Biochemist: The target is the RQC P-site tRNA stabilizing factor from Bacillus subtilis: MRLDKFLKVSRLIKRRTLAKEVADQGRISINGNQAKASSDVKPGDELTVRFGQKLVTVQVNELKDTTKKEEAANMYTILKEEKLGE

The starting binder is an antibody Fv: VH: EVQLVQSGAEVKKPGASVKVSCKASGYTLTYDWMHWVRQAPGQGLEWIGGINYRRGNTIYRRKFQGRVTMTADTSTSTVYMELSSLRSEDTAVYYCARRIFNMLVYWGQGTLVTVSS VL: DVQVTQSPSSLSASVGDRVTITCRSSQSGPAEELARSLSWYLHKPGKAPQLLIYEATIRLSGVPDRFSGSGSGTDFTLTISSLQPEDFATYYCMQAENNRRTFGQGTKVEIK

In silico complex, binder last:
């Protein structure tokens, strides 16, 4: 699944255009490597997203193309949240 | 508190090898990249390479390719840098650093390696 | 190989002075991508390096506002608007390229 689609469908970033922008600006990594909006996301991957100086690391669960809020939240598990430089 | 704690100072003869450790505490390492940077006396900071902690894949500066090996021990939250065929110009303080995106954010205290005959 | 050149190599300054340090990267690419991968570090003898500025212009939380970064294309500047006693150190820029890192040679700021 494309990264920008995953971020939107999972509701990790609600707007797909913002998700694309965030990814293309190098604020998302997959398994420690900088990702692009077109990068492939697989079950078991670990995503780190930078929101300002806040970092959120998630593990990707099973992928679903869904519009349901509960199913979207089950697409990932939050592993850690950090503030940059703390 | 996030800390990177490095092994103690080392004195080596030319031609020997050295293995410096860097242990993370206060957080769980995952697919974080850990980098190594050194500073020889009177010189600037020099990037050596990095390792993806969980994956174990590495990237080395070309200058060190063939002489440096980086490894990770996930059971102890520790990464290692081993430098072989030591020369006097390898005398330096060696730092580990946790990479976050494009930045080296958290740094170890440094390890002095002295190479003398 | 990316080359990163700082200027000057050293300078002498007094407390209260405005200090300007420049950094030039030989890396090709879109100006926005180069800026996002440019960071500034402070290094004092006997201490670990410290991140000051990332993405060319953004201060890390806790860094005093007297530090500012600017630049475009391949040319970047660190400015200290009013030098303080704790600011006497060596400053480095670093260009990131994928998983590789290249430091400038450093700029030593010494007390006059």
């Amino acid at each position: 699944m494309r990264l920008d689609k995953f971020l939107k469908v999972s509701r990790l970033i609600k707007r797909r255009t913002l998700a694309k922008e965030v990814a293309d600006q190098g604020r998302i990594s997959i398994n420690g490597n900088q990702a692009k909006a077109s990068s492939d996301v697989k079950p078991g991957d670990e995503l780190t997203v930078r929101f300002g100086q806040k970092l959120v690391t998630v593990q990707v669960n099973e992928l679903k193309d869904t519009t349901k809020k509960e199913e979207a939240a089950n697409m990932y598990t939050i592993l850690k949240e950090e503030k940059l430089g703390e | 508190e996030v800390q990177l704690v490095q092994s103690g100072a080392e004195v080596k003869k030319p031609g020997a090898s050295v293995k410096v450790s860097c242990k993370a505490s206060g957080y769980t390492l995952t697919y974080d990249w850990m980098h190594w940077v050194r500073q020889a006396p009177g010189q600037g900071l020099e990037w050596i390479g990095g390792i993806n902690y969980r994956r174990g894949n590495t990237i080395y500066r070309r200058k060190f390719q063939g002489r440096v090996t980086m490894t990770a021990d996930t059971s102890t939250s520790t990464v290692y840098m081993e430098l072989s065929s030591l020369r006097s110009e390898d005398t330096a303080v060696y730092y580990c650093a946790r990479r976050i995106f494009n930045m080296l954010v958290y740094w170890g205290q440094g390890t002095l390696v002295t190479v003398s005959s | 190989d990316v080359q990163v050149t700082q200027s000057p190599s050293s300078l002498s300054a007094s407390v209260g002075d405005r200090v300007t340090i420049t950094c030039r990267s030989s890396q090709s690419g879109p100006a926005e991508e180069l800026a996002r991968s440019l960071s500034w570090y402070l290094h004092k003898p006997g201490k670990a390096p410290q991140l000051l500025i990332y993405e060319a212009t953004i201060r890390l939380s806790g860094v005093p506002d007297r530090f500012s970064g600017s630049g475009s294309g391949t040319d970047f500047t660190l400015t200290i608007s009013s030098l303080q006693p704790e600011d006497f150190a060596t400053y480095y820029c670093m260009q990131a390229e994928n998983n590789r890192r290249t430091f400038g040679q450093g700029t030593k700021v010494e007390i006059k």

With each chain numbered sequentially, where do they meet?

Structural biologist: VH CDR-H1 and CDR-H2 face target Asn31, Gly32, Glu46 and Lys80. CDR-H3 lies against target Leu55 and Leu84, with VH Phe101 spread across neighboring strands. VL reaches target Gln25, Arg50 and Gln53. All structures and binding outcomes here are computed, not measured.

Biochemist: Would VH Asp32 to Tyr bind any differently from the starting template?

Structural biologist: No, essentially no differently in the prediction, so Asp stays. Its salt bridge to target Lys80 disappears, and Tyr finds no lasting partner. VH Tyr27 settles against that lysine, which may compensate.

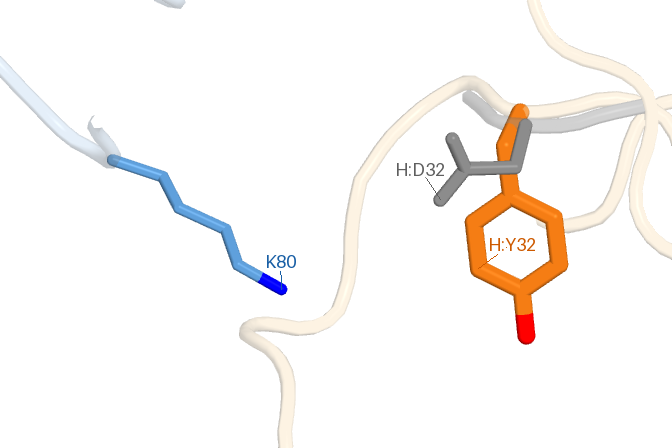
VH Asp32 to Tyr beside target Lys80, with the old side chain gray, the new one orange and the target blue. Dashes in these pictures mark polar contacts in a single prediction; the text follows the consensus of the predictions, so the two can differ.

Biochemist: Any binding penalty from VH Asn52 to Leu?

Structural biologist: None; it's a predicted bonus, and this variant becomes the template. Asn hydrogen-bonds to the backbone of target Asn31, whereas Leu only grazes target Asn31 and Gly32. The contacts don't explain the gain, though Leu may cost less to strip of water.

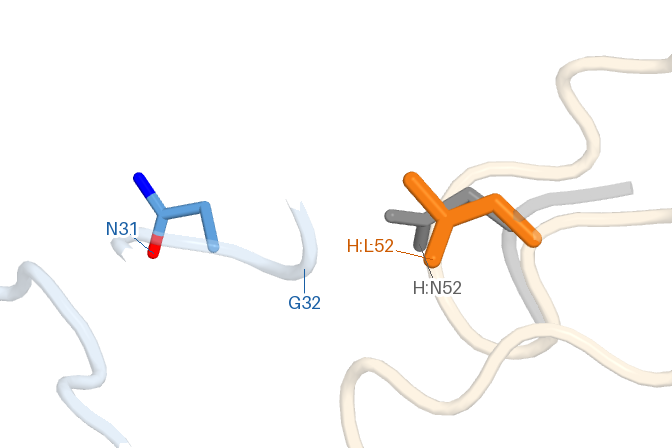
VH Asn52 to Leu beside target Asn31 and Gly32.

Biochemist: Can I order VL Arg59 to His without worrying about losing binding?

Structural biologist: Yes, binding is expected to hold steady, though the template keeps Arg. Both residues bond to target Gln53 through their own backbone, which probably makes the side chain secondary.

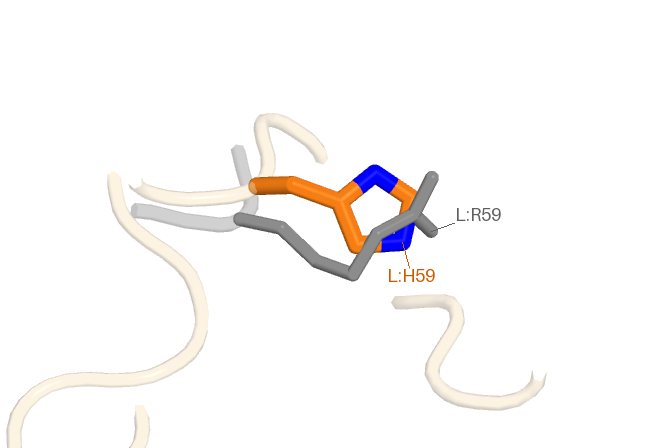
VL Arg59 to His, with no target residue near enough to show.

Biochemist: Do VH Thr30 to Trp, Trp33 to Thr and Ile100 to Gln together weaken or strengthen the grip?

Structural biologist: They weaken the predicted grip greatly, and none is kept. VH Trp30 loses threonine's hydrogen bonds to target Glu46 and Lys80, and the small VH Thr33 loses tryptophan's bond to the target Gly32 backbone. VH Gln100 still touches target Leu55 and Leu84 and adds bonds to target Glu82 and Gly85, but puts a polar group beside those leucines. Any of these changes could contribute.

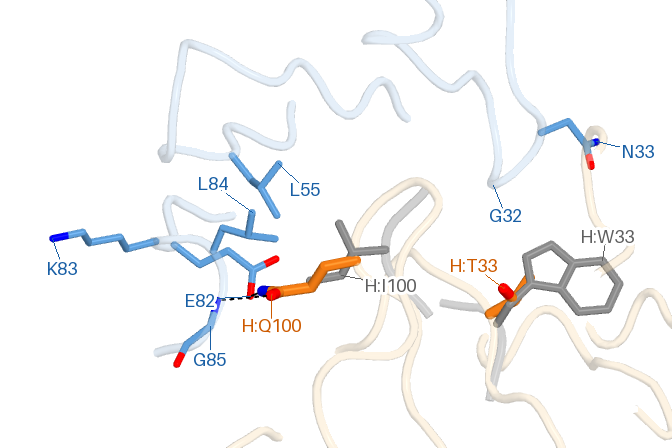
VH Ile100 to Gln and Trp33 to Thr, with target residues including Gly32, Leu55, Glu82 and Leu84.

Biochemist: True or false: VL Arg36 to Lys would cost some binding.

Structural biologist: Probably true in the model, so Arg stays. Lys keeps the bond to the target Gln25 backbone and adds another to that residue, but no longer rests against it. Arginine's broad, flat end may supply packing that an amine cannot.

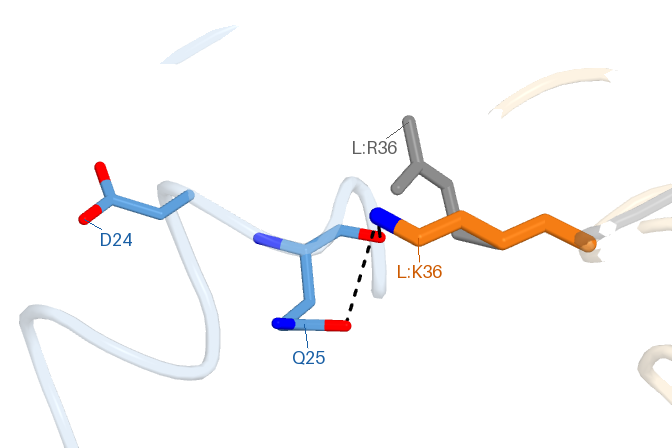
VL Arg36 to Lys beside target Asp24 and Gln25.

Biochemist: Would VH Tyr31 to Asn, with VL Ala35 to Arg and VL Arg101 to Ala, bind any differently from the template?

Structural biologist: Yes, more strongly by prediction, and all three carry forward. Like Tyr, VH Asn31 lies against target Asn31 and Glu46, but it also hydrogen-bonds to both, as suits a small amide on a polar patch. Neither VL position has a steady target contact before or after, although VL Asn99 gains a bond to target Asn33. Indirect effects are possible, so no single change gets the credit.

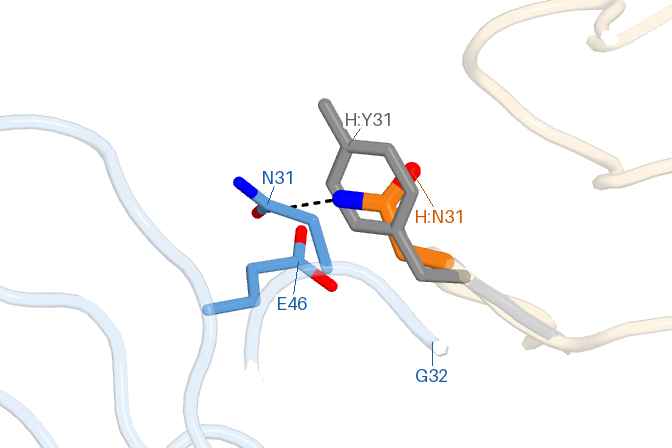
VH Tyr31 to Asn beside target Asn31, Gly32 and Glu46.

Biochemist: Any penalty from VH Arg98 to Asn?

Structural biologist: Yes, a predicted penalty, so Arg remains. It forms a salt bridge with target Glu82 despite sitting near the like-charged target Lys80. The shorter, neutral Asn engages neither, and the bridge from VH Asp32 to that lysine also goes. Those pairings seem to outweigh the repulsion.

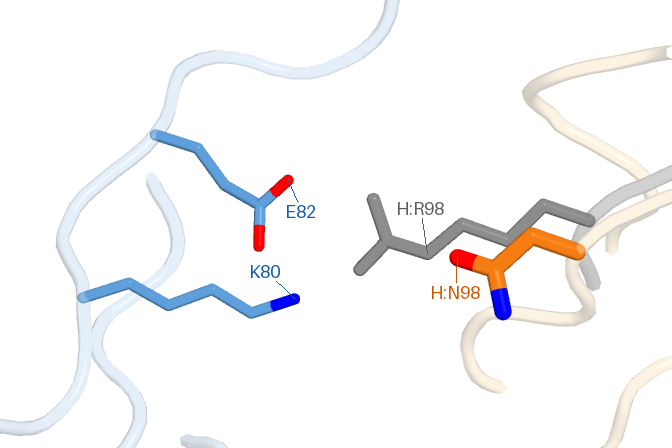
VH Arg98 to Asn beside target Lys80 and Glu82.

Biochemist: Can I order VL Tyr54 to His without sacrificing binding?

Structural biologist: Yes, modelled binding holds, and the template is unchanged. This framework Tyr leans on target Leu84, while the smaller His only brushes target Arg50 and Leu84. Either that packing matters little, or a new bond from VH Tyr27 to target Glu82 offsets it.

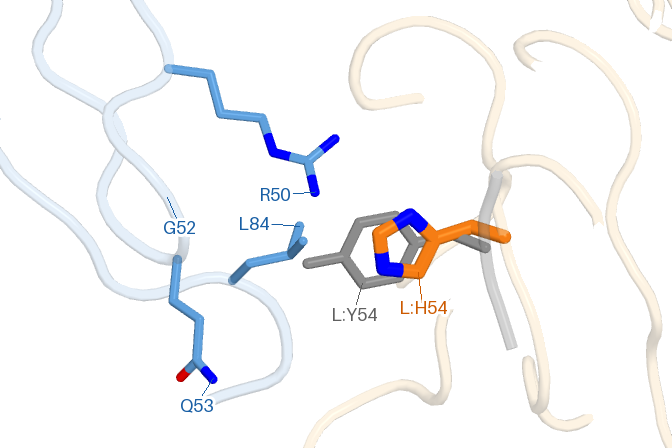
VL Tyr54 to His beside target Arg50, Gly52, Gln53 and Leu84.

Biochemist: Does VL Glu55 to Ser weaken or strengthen the grip?

Structural biologist: It weakens the computed grip, so Glu stays. Ser is short and uncharged, and the salt bridge to target Arg50 vanishes, along with the contact between VL Tyr54 and target Leu84. The lost charge pairing is the likeliest cause.

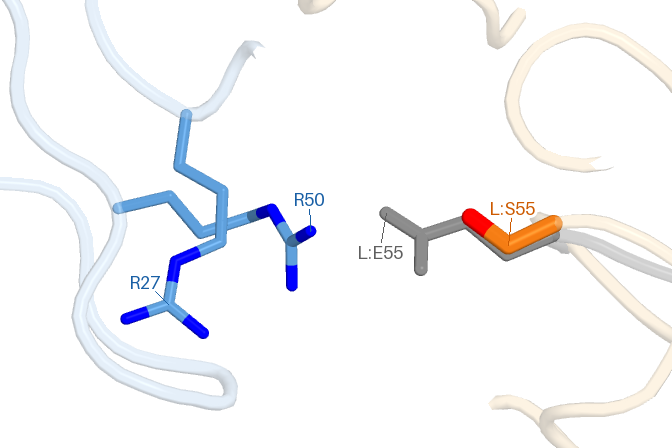
VL Glu55 to Ser beside target Arg27 and Arg50.

Biochemist: True or false: VH Thr30 to Arg would cost some binding.

Structural biologist: False; predicted binding improves slightly, making this the template. Thr touches and hydrogen-bonds to target Lys80. Arg instead lies along target Glu46 and Leu79 and forms a salt bridge with that glutamate. VH Asn31 and Trp33 give up some contacts, which may limit the gain.

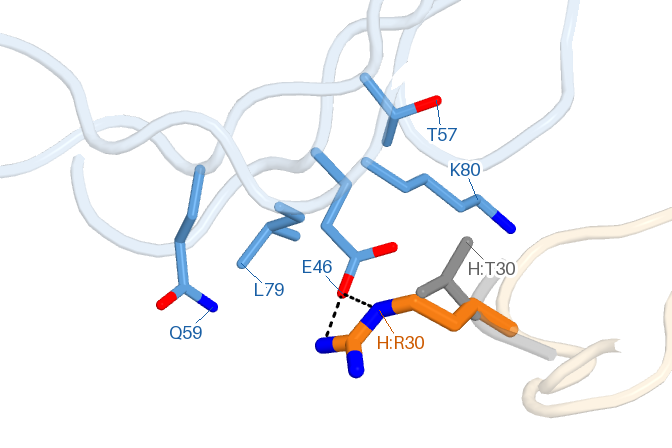
VH Thr30 to Arg, with target residues including Glu46, Leu79 and Lys80.

Biochemist: Would VH Arg30 to His, VH Asn102 to His and VL Arg59 to Leu together bind any differently?

Structural biologist: Yes, more weakly in the prediction, so the template stands. VH His30 keeps the packing but loses the bridge to target Glu46, and target Lys80 loses its links to VH Thr28 and Asp32. VH His102 turns a glancing contact with target Gln34 into a hydrogen bond, while VL Leu59 retains the backbone bond to target Gln53. Lost salt bridges are a plausible cause, but the changes aren't separated.

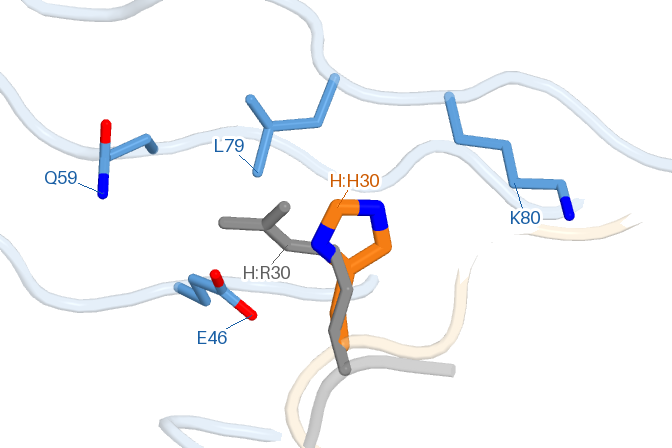
VH Arg30 to His beside target Glu46, Gln59, Leu79 and Lys80.

Biochemist: Any penalty from combining VH Asn31 to Tyr, Asn57 to Lys and Ile100 to Thr?

Structural biologist: Yes, a computed penalty, and none is kept. VH Tyr31 still touches target Asn31 and Glu46 but drops the hydrogen bond to the glutamate, and the bridge from VH Asp32 to target Lys80 goes. VH position 57 has no steady partner either way. VH Thr100 still meets target Leu55 and Leu84, though it is less hydrophobic than Ile. The blame can't be assigned to one change.

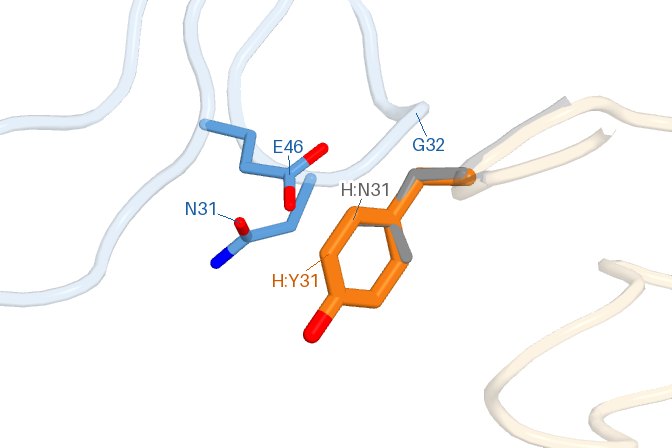
VH Asn31 to Tyr beside target Asn31, Gly32 and Glu46.

Biochemist: Can I order VH Tyr106 to Asp with VL Arg59 to Ser and VL Leu60 to Ile without losing binding?

Structural biologist: Yes, binding is predicted to hold, though the template stays as it is. VL Ser59 keeps the backbone bond to target Gln53, and VL Ile60 covers target Leu84 and Gly85 as Leu does. VH Asp106, however, loses tyrosine's packing and its bonds to the backbone of target Lys83, Gly85 and Glu86. The contacts don't explain why that is tolerated.

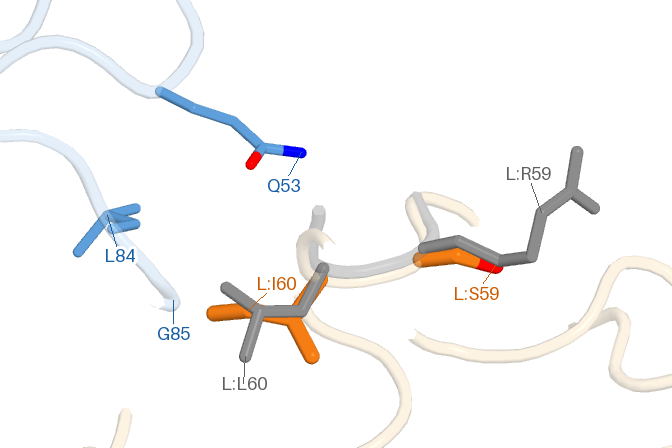
VL Leu60 to Ile and Arg59 to Ser beside target Gln53, Leu84 and Gly85.

Biochemist: Do VH Asn31 to Tyr, VH Met103 to Phe and VL Leu38 to Ile weaken or strengthen the grip?

Structural biologist: Neither; the predicted grip is essentially unchanged, and none carries forward. VH Tyr31 again lacks the bond to target Glu46, and VH Asp32 again loses its bridge. VH Phe103 meets target Leu84 as Met does, and VL position 38 has no steady contact either way. So Tyr at VH position 31 is either tolerable or offset by its companions.

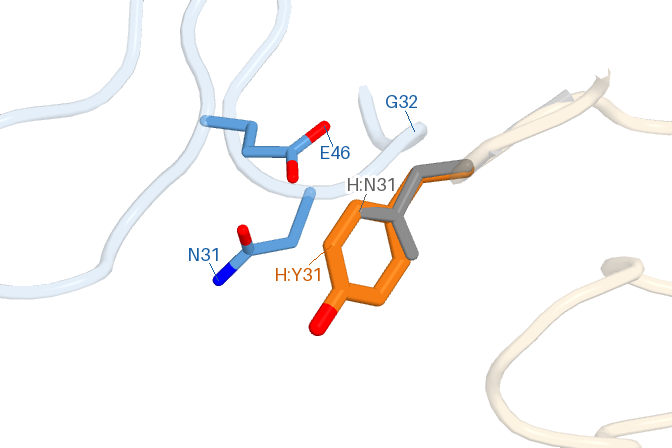
VH Asn31 to Tyr with target Asn31, Gly32 and Glu46.

Biochemist: Which design comes out best overall?

Structural biologist: The one carrying VH Thr30 to Arg, Tyr31 to Asn and Asn52 to Leu, plus VL Ala35 to Arg and Arg101 to Ala: VH: EVQLVQSGAEVKKPGASVKVSCKASGYTLRNDWMHWVRQAPGQGLEWIGGILYRRGNTIYRRKFQGRVTMTADTSTSTVYMELSSLRSEDTAVYYCARRIFNMLVYWGQGTLVTVSS VL: DVQVTQSPSSLSASVGDRVTITCRSSQSGPAEELRRSLSWYLHKPGKAPQLLIYEATIRLSGVPDRFSGSGSGTDFTLTISSLQPEDFATYYCMQAENNRATFGQGTKVEIK

Its predicted binding is far better than the starting design's, and its interface is modelled with confidence.

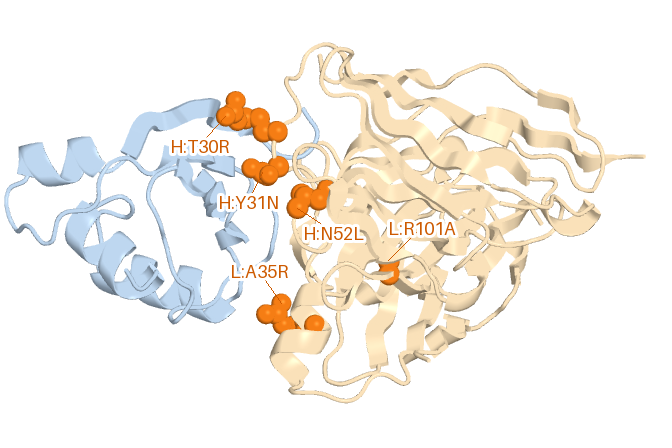
The whole final complex, target pale blue and binder pale orange, with side chains that differ from the start as orange spheres.

Biochemist: What does this target want from a binder?

Structural biologist: The predictions favor matched charges: VH Arg98 for target Glu82, VL Glu55 for target Arg50 and Arg27, and, more modestly, VH Arg30 for target Glu46. They prefer Leu to Asn at VH position 52, and probably Arg to Lys at VL position 36. VH Asn31 suits the polar patch, though its benefit is never isolated.

The best model also sets hydrophobic VH Ile100, Phe101 and Met103 against the surface around target Leu55 and Leu84, and VH Trp33 beside target Gly32, but none of these is varied alone. VL position 59 appears permissive, since it binds through its backbone, and some contacts at VH Asp32, VH Tyr106 and VL Tyr54 can go without a clear predicted cost. The predictions argue against short, neutral replacements for VH Arg98 or VL Glu55 and, more tentatively, against polar residues at VH position 100 or bulky rings at VH position 30.